Student: The target is arsenate reductase from a Saprospiraceae bacterium.

Target sequence: MSELTENPDQLNIYYLPGSETSKQLMALLEESRVPVHTIDLSKDRITPTQVEELLNGLAMQPEELVSKDSPEFKELFPDVDLDTADWLTMIVKHPEIIRRPIAKRGKKVKVIEVPTEILKFIELETY

Starting minibinder: MSKFERRVKNIEEGIKLYKELREAGVPKDLAKKLIKLYPKLGRNVKAKEAFKEGVKLVKNLIKKGYSKEEVEKTVKELEKLFKEELEKEKKENQ

A model of the two together, with the target as the first chain:
């Protein structure tokens, strides 16, 4: 099934359940009443196209998108160096290794470091 | 097996071989040089099997107490052999 979004105003949240940041972020989004499409990095598949859209919106290379300090990354890639194409392949295979949460609306993409950043992200998109 | 699935499998096998070299005491820089070639072997089963035998050779040299310089020479020779195998495979596909 294609997961195409036809609404450029649709807020998409890529997240990993269980983190305090994710819990706080989801609580803020519930209060805001903005329609949210969530992508659970622990169980949902992501496509190469979705990953490329994240990379383009963040202006990152694949090796910059991985969360090297995370337990998920360290479990799979301890002290490992891959080329750019192989990182892209492994991100698609193991989406849980990327930096998260990520907010995406159309072409605008941001890694959410502090949960309240989502409020500014939403306000800019309402224009 | 799809092209994506084969690529993933080759990367994962390379990571496993890398871990084996590191556990045996192969210095990180040498292990990285050798293992970067493994995923490029693709469908070539004979080359992948020979590569795994090369890994065993390097591990054995470490176990027998060969110097870092002797191990490095062996890794460089293996790199040369597998680079030549990749070049040969390209010519056969022309």
């Amino acid at each position: 099934m294609s997961e195409l979004t036809e609404n450029p105003d649709q807020l998409n949240i890529y997240y990993l359940p269980g983190s305090e940041t994710s819990k706080q972020l989801m609580a803020l989004l519930e209060e805001s009443r903005v329609p949210v499409h969530t992508i659970d990095l622990s169980k949902d598949r992501i496509t190469p196209t979705q990953v490329e859209e994240l990379l383009n919106g963040l202006a990152m290379q694949p090796e910059e998108l991985v969360s090297k300090d995370s337990p998920e990354f360290k479990e799979l890639f301890p002290d490992v160096d891959l080329d750019t194409a192989d990182w892209l392949t492994m991100i698609v295979k193991h989406p849980e290794i990327i930096r998260r949460p990520i907010a995406k609306r159309g072409k605008k993409v941001k890694v959410i470091e502090v949960p309240t950043e989502i409020l500014k992200f939403i306000e800019l998109e309402t224009y | 097996m799809s092209k994506f699935e084969r690529r993933v499998k080759n990367i994962e096998e390379g990571i496993k071989l890398y871990k084996e070299l590191r556990e045996a005491g192969v210095p990180k820089d040498l292990a990285k040089k050798l293992i970067k070639l493994y995923p490029k072997l693709g469908r070539n089963v004979k080359a992948k099997e020979a590569f795994k035998e090369g890994v065993k050779l390097v591990k054995n040299l470490i176990k027998k107490g060969y110097s870092k310089e002797e191990v490095e020479k062996t890794v460089k020779e293996l790199e040369k052999l597998f680079k030549e195998e990749l070049e040969k495979e390209k010519k056969e596909n022309q």

All structures and effects discussed here are computed predictions, not measurements.

How does I15L affect recognition of the target? The binder's I15, in helix 1, rests against target F77 and V80.

Tutor: Predicted recognition suffers. Leucine reaches the same two residues, so the contacts alone don't explain it. Isoleucine branches closer to the backbone, and that shape may fit this hydrophobic patch better.

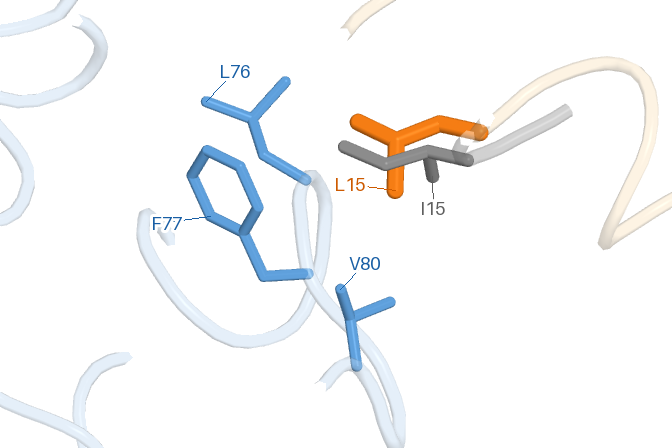
I15L near target L76, F77 and V80, with the old side chain gray, the new one orange and target residues blue. Here and below, any dashes link polar atoms that lie close in one sampled model; the discussion ignores those that don't recur across predictions.

Student: Is F4Y+K32Q a favourable change? F4, in helix 1, lies against target T89, V92 and K93, while K32, in helix 2, touches target D81.

Tutor: It is predicted to be neutral, so the parent stays. Y4 keeps T89 and V92 but trades packing on K93 for a hydrogen bond to its backbone. Q32 keeps D81 and adds a hydrogen bond to the backbone of target D79. Either both mutations matter little or their effects cancel.

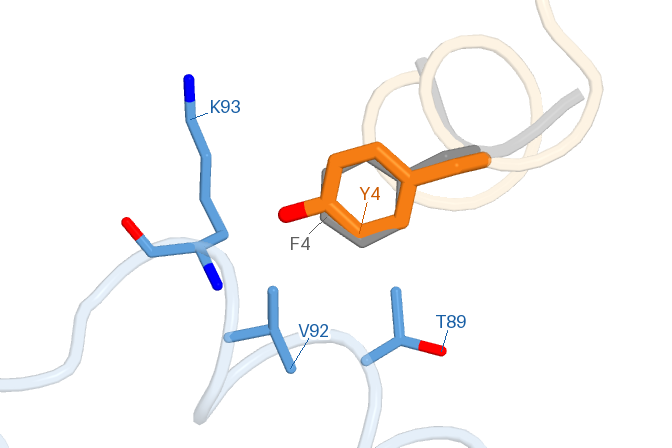
F4Y beside target T89, V92 and K93.

Student: Does R7L give the target a stronger partner than the parent? R7, in helix 1, only grazes target T89.

Tutor: No, a far weaker one is predicted, with no reliable bound arrangement. So slight a contact doesn't account for that. Arginine's charge may complement this acidic region of the target, or help support the binder's own fold.

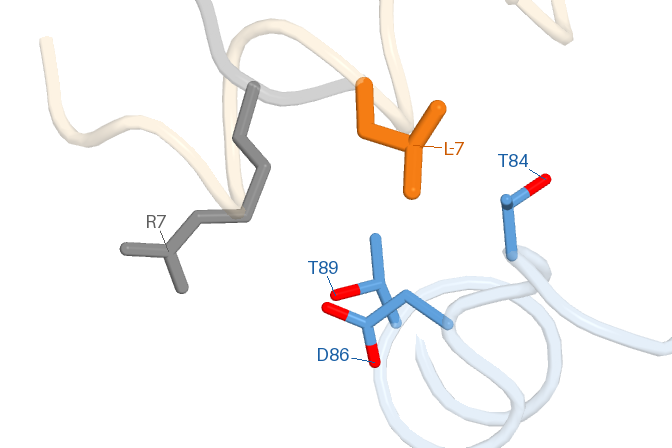
R7L with target T84, D86 and T89.

Student: What is your verdict on F4Y alone, at the ring that sits on target T89, V92 and K93?

Tutor: Unfavourable; predicted binding goes down. Tyrosine again swaps packing on K93 for a backbone hydrogen bond. Elsewhere, binder R22 loses its salt bridge to target D79, and binder K32 leaves target D81. The added hydroxyl seems to cost more than it earns, which suggests K32Q was compensating in the earlier pair.

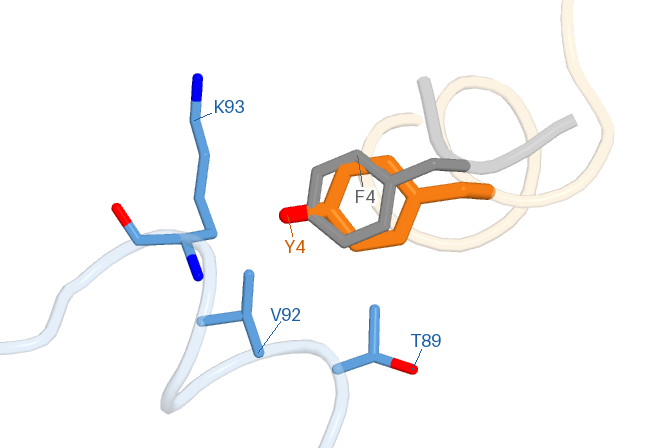
F4Y among target T89, V92 and K93.

Student: What does I11M+Y18W do to recognition? Both are in helix 1. I11 nestles among target L82, D86, T89 and M90. Y18 lies against target D79 and V80 and hydrogen bonds to the D79 backbone.

Tutor: Predicted recognition suffers badly, and the binder has no trustworthy placement. Flexible methionine might fit the central hollow poorly, or bulky tryptophan might crowd the target loop. This variant can't separate the two.

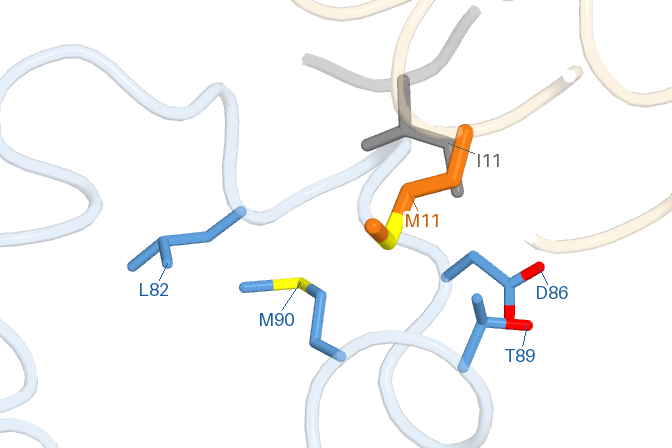
I11M with target L82, D86, T89 and M90.

Student: Would I15H be favourable, where isoleucine meets target F77 and V80?

Tutor: No, it is predicted to be strongly unfavourable, with no dependable docking. A flat, polar ring probably suits those greasy side chains poorly. Together with leucine's result, this suggests that both shape and hydrophobicity matter here.

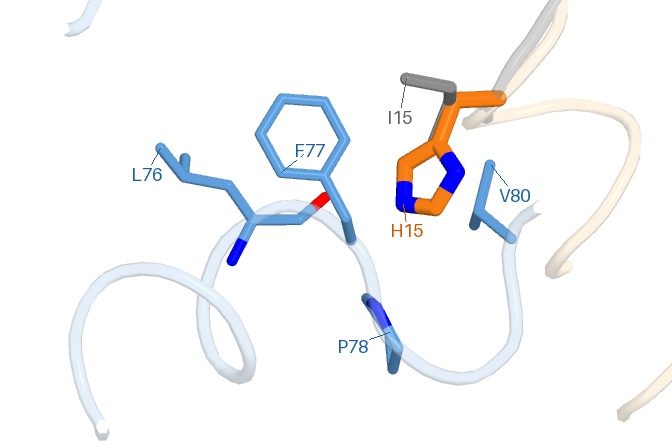
I15H, laid onto the parent's pose, near target L76, F77, P78 and V80.

Student: Does E12M make a stronger partner? E12, in helix 1, just brushes target M90 and H94.

Tutor: No, a weaker one in the prediction. M12 settles against M90, so added hydrophobic contact is no guarantee of a gain. The reason is unclear, though glutamate may be better suited to a position near solvent and the target's K93.

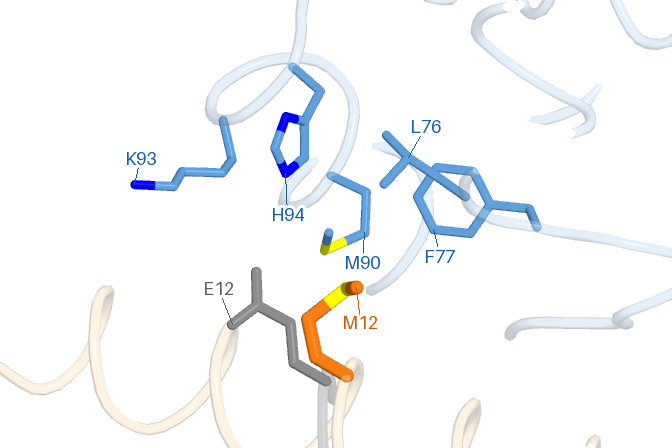
E12M with target L76, F77, M90, K93 and H94.

Student: How do you judge K32R, at the helix 2 lysine touching target D81?

Tutor: Favourable; predicted binding goes up, and this variant becomes the parent. R32 keeps D81 and hydrogen bonds to the backbone of target D79, as glutamine did. Arginine likely helps by supplying that bond while retaining a positive charge beside an acidic loop.

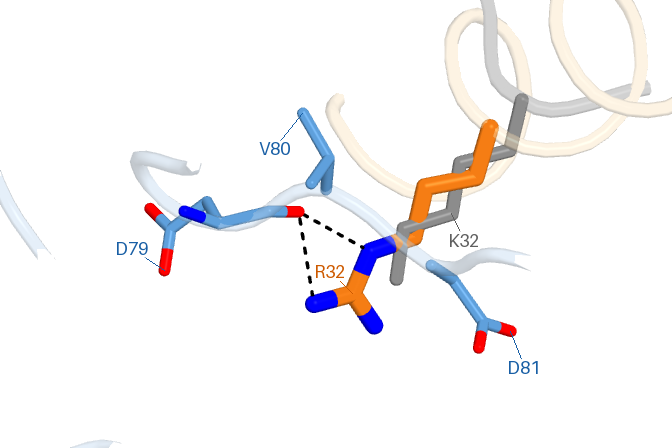
K32R beside target D79, V80 and D81.

Student: How is recognition affected by I11L+I15A? I11 contacts target L82, D86, T89 and M90, and I15 covers target F77 and V80.

Tutor: Predicted recognition falls sharply, leaving no convincing complex. Leucine reshapes one central contact while alanine removes most of the neighbouring side chain. That could loosen the hydrophobic centre of the interface, but neither mutation can be blamed individually.

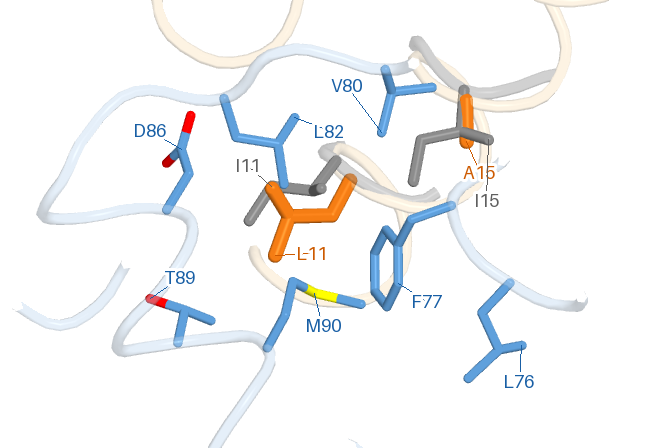
I11L+I15A, laid onto the parent's pose, with target L76, F77, V80, L82, D86, T89 and M90.

Student: Is F4I+I15M favourable? F4 leans on target T89, V92 and K93, and I15 on target F77 and V80.

Tutor: No, the prediction is much worse, and the binder's position becomes uncertain. Both replacements are hydrophobic, so that property alone apparently isn't enough. Losing the broad ring, the compact branch or both may spoil the fit of helix 1.

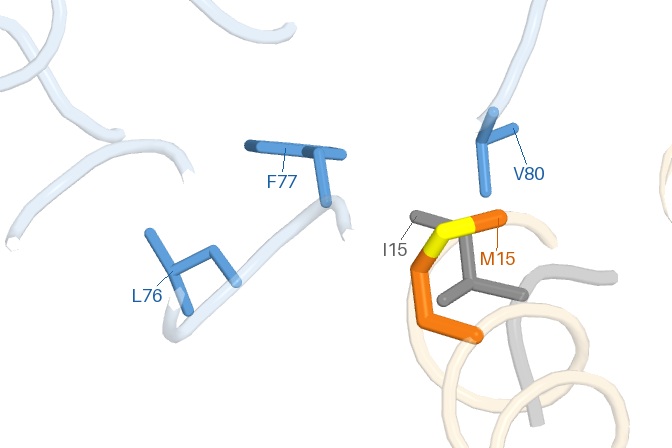
I15M near target L76, F77 and V80.

Student: Would K36M give a stronger partner? In the parent, K36 of helix 2 lies against target D81 and forms salt bridges with both D81 and D83.

Tutor: No, a weaker one is expected. M36 touches D83, but both salt bridges are gone. Methionine offers similar length without the charge, so the positive tip is probably what matters between these aspartates.

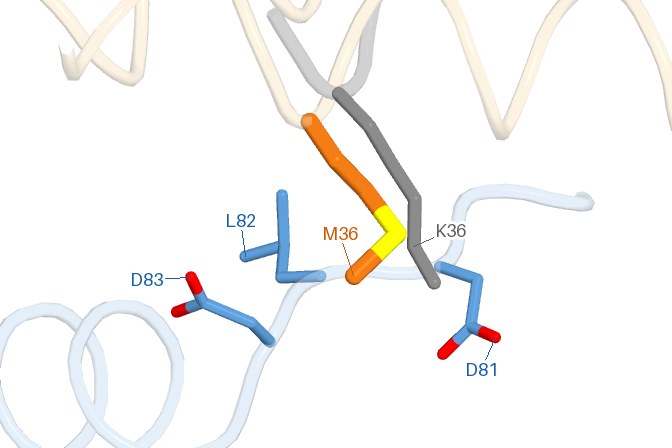
K36M with target D81, L82 and D83.

Student: What verdict does Y18G get? It replaces the tyrosine that sits on target D79 and V80 and bonds to the D79 backbone.

Tutor: Favourable; predicted binding rises, making this the new parent. G18 has no consistent contact with the target, but binder R22 and R32 now pack against D79. Meanwhile R32 loses its backbone hydrogen bond there, and binder K19 leaves target P78. Glycine usually destabilises a helix, but removing the ring may let the acidic loop settle against the arginines.

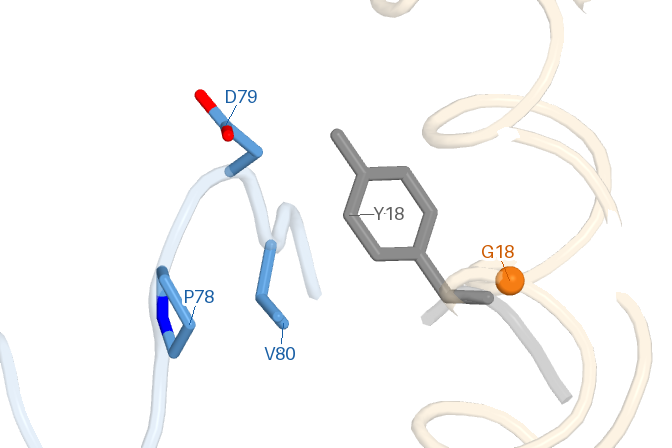
Y18G beside target P78, D79 and V80.

Student: What happens to recognition with V8Y+I11M? V8, in helix 1, touches target K93, and I11 sits among target L82, D86, T89 and M90.

Tutor: Predicted recognition suffers severely, with no credible binding arrangement. Tyrosine may be too large for valine's space. I11M has now appeared in two such variants, which casts suspicion on it, but each time another mutation could be responsible.

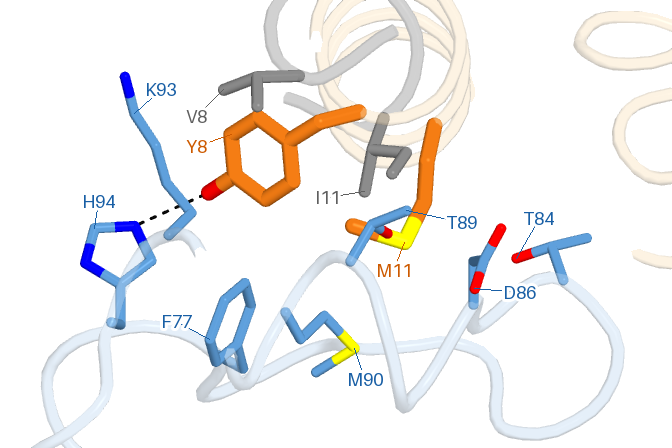
V8Y+I11M with target F77, T84, D86, T89, M90, K93 and H94.

Student: Is F4L a favourable replacement for the ring on target T89, V92 and K93?

Tutor: No, it is predicted to be unfavourable. L4 only skims T89 and no longer reaches V92 or K93. Binder V8 picks up target M90, apparently without making up the loss. Phenylalanine seems to offer the breadth that leucine lacks, without tyrosine's hydroxyl.

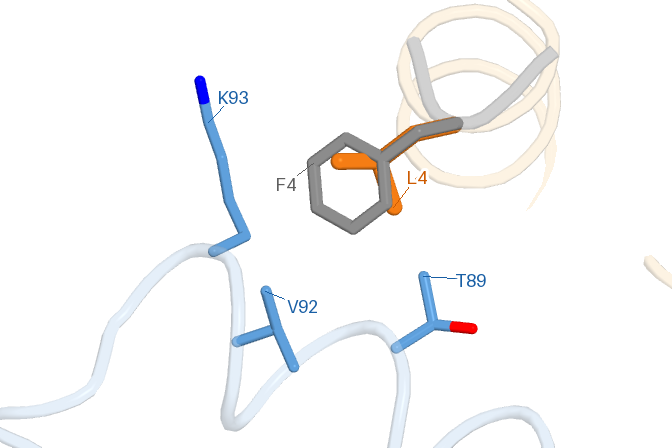
F4L near target T89, V92 and K93.

Student: Does P39V+K40R make a stronger partner? Both are in helix 2. P39 makes only glancing contact with target D86, while K40 lies against target D83 and forms a salt bridge with it.

Tutor: Yes, a stronger one is predicted, and it becomes the parent. V39 lightly touches target L82 and D86, and R40 keeps both interactions with D83. Binder K36 also regains a salt bridge to D83, which the outgoing parent lacked. Replacing proline may ease the helix, or arginine may hold the aspartate better, but the credit belongs to the pair.

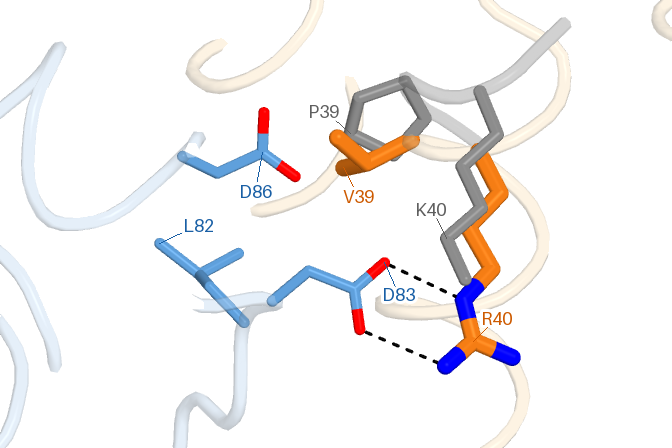
P39V+K40R with target L82, D83 and D86.

Student: What is the verdict on V8R, at the valine next to target K93?

Tutor: Strongly unfavourable; predicted binding drops a long way. R8 reaches target M90 and K93, but brings its positive charge close to that lysine. Binder F4 loses K93, I15 loses target V80, and K28 loses its salt bridge to target D79. Repulsion and extra bulk plausibly shift the whole interface.

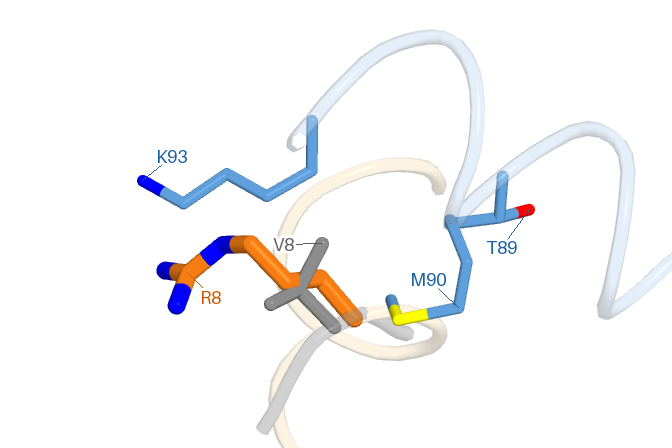
V8R with target T89, M90 and K93.

Student: Which design comes out best overall?

Tutor: The one carrying Y18G+K32R+P39V+K40R. Its predicted binding is far better than that of the starting design, and its interface is modelled with confidence.

Its sequence: MSKFERRVKNIEEGIKLGKELREAGVPKDLARKLIKLYVRLGRNVKAKEAFKEGVKLVKNLIKKGYSKEEVEKTVKELEKLFKEELEKEKKENQ

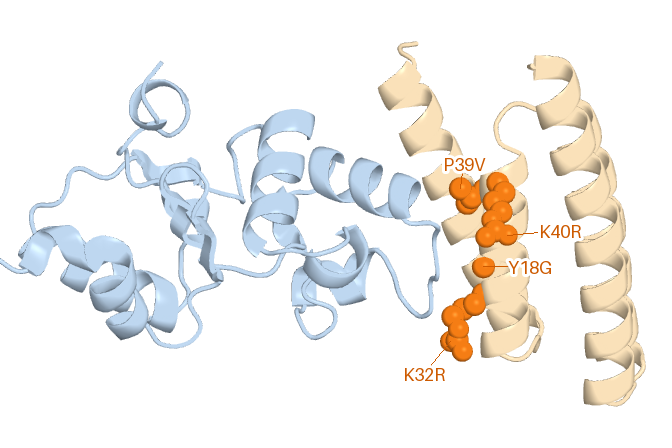
The whole final complex, with the target pale blue, the binder pale orange and side chains that differ from the start as orange spheres.

Student: So what does this target want from a binder?

Tutor: The predictions favour a closely fitted hydrophobic stripe on helix 1. Binder F4 spreads its ring over target T89, V92 and K93, and small, uncharged V8 sits beside K93. I11 fills the space among target L82, D86, T89 and M90, while I15 covers F77 and V80. The case for I11 is less direct, since it is never mutated alone.

They also favour positive side chains along the target's acidic loop. Binder K28 and R32 form salt bridges with target D79, K36 with D81 and D83, and R40 with D83. Binder R22 rests on D79 and hydrogen bonds to the backbone of target P78. Glycine at binder position 18 appears to leave that loop room, and V39 is supported only in company with R40.

The predictions argue against reshaping F4 or I15, placing a bulky positive residue beside target K93, or removing the charge of K36. They also discourage the hydrophobic replacements tried at binder R7 and E12, even though both residues make so little contact with the target.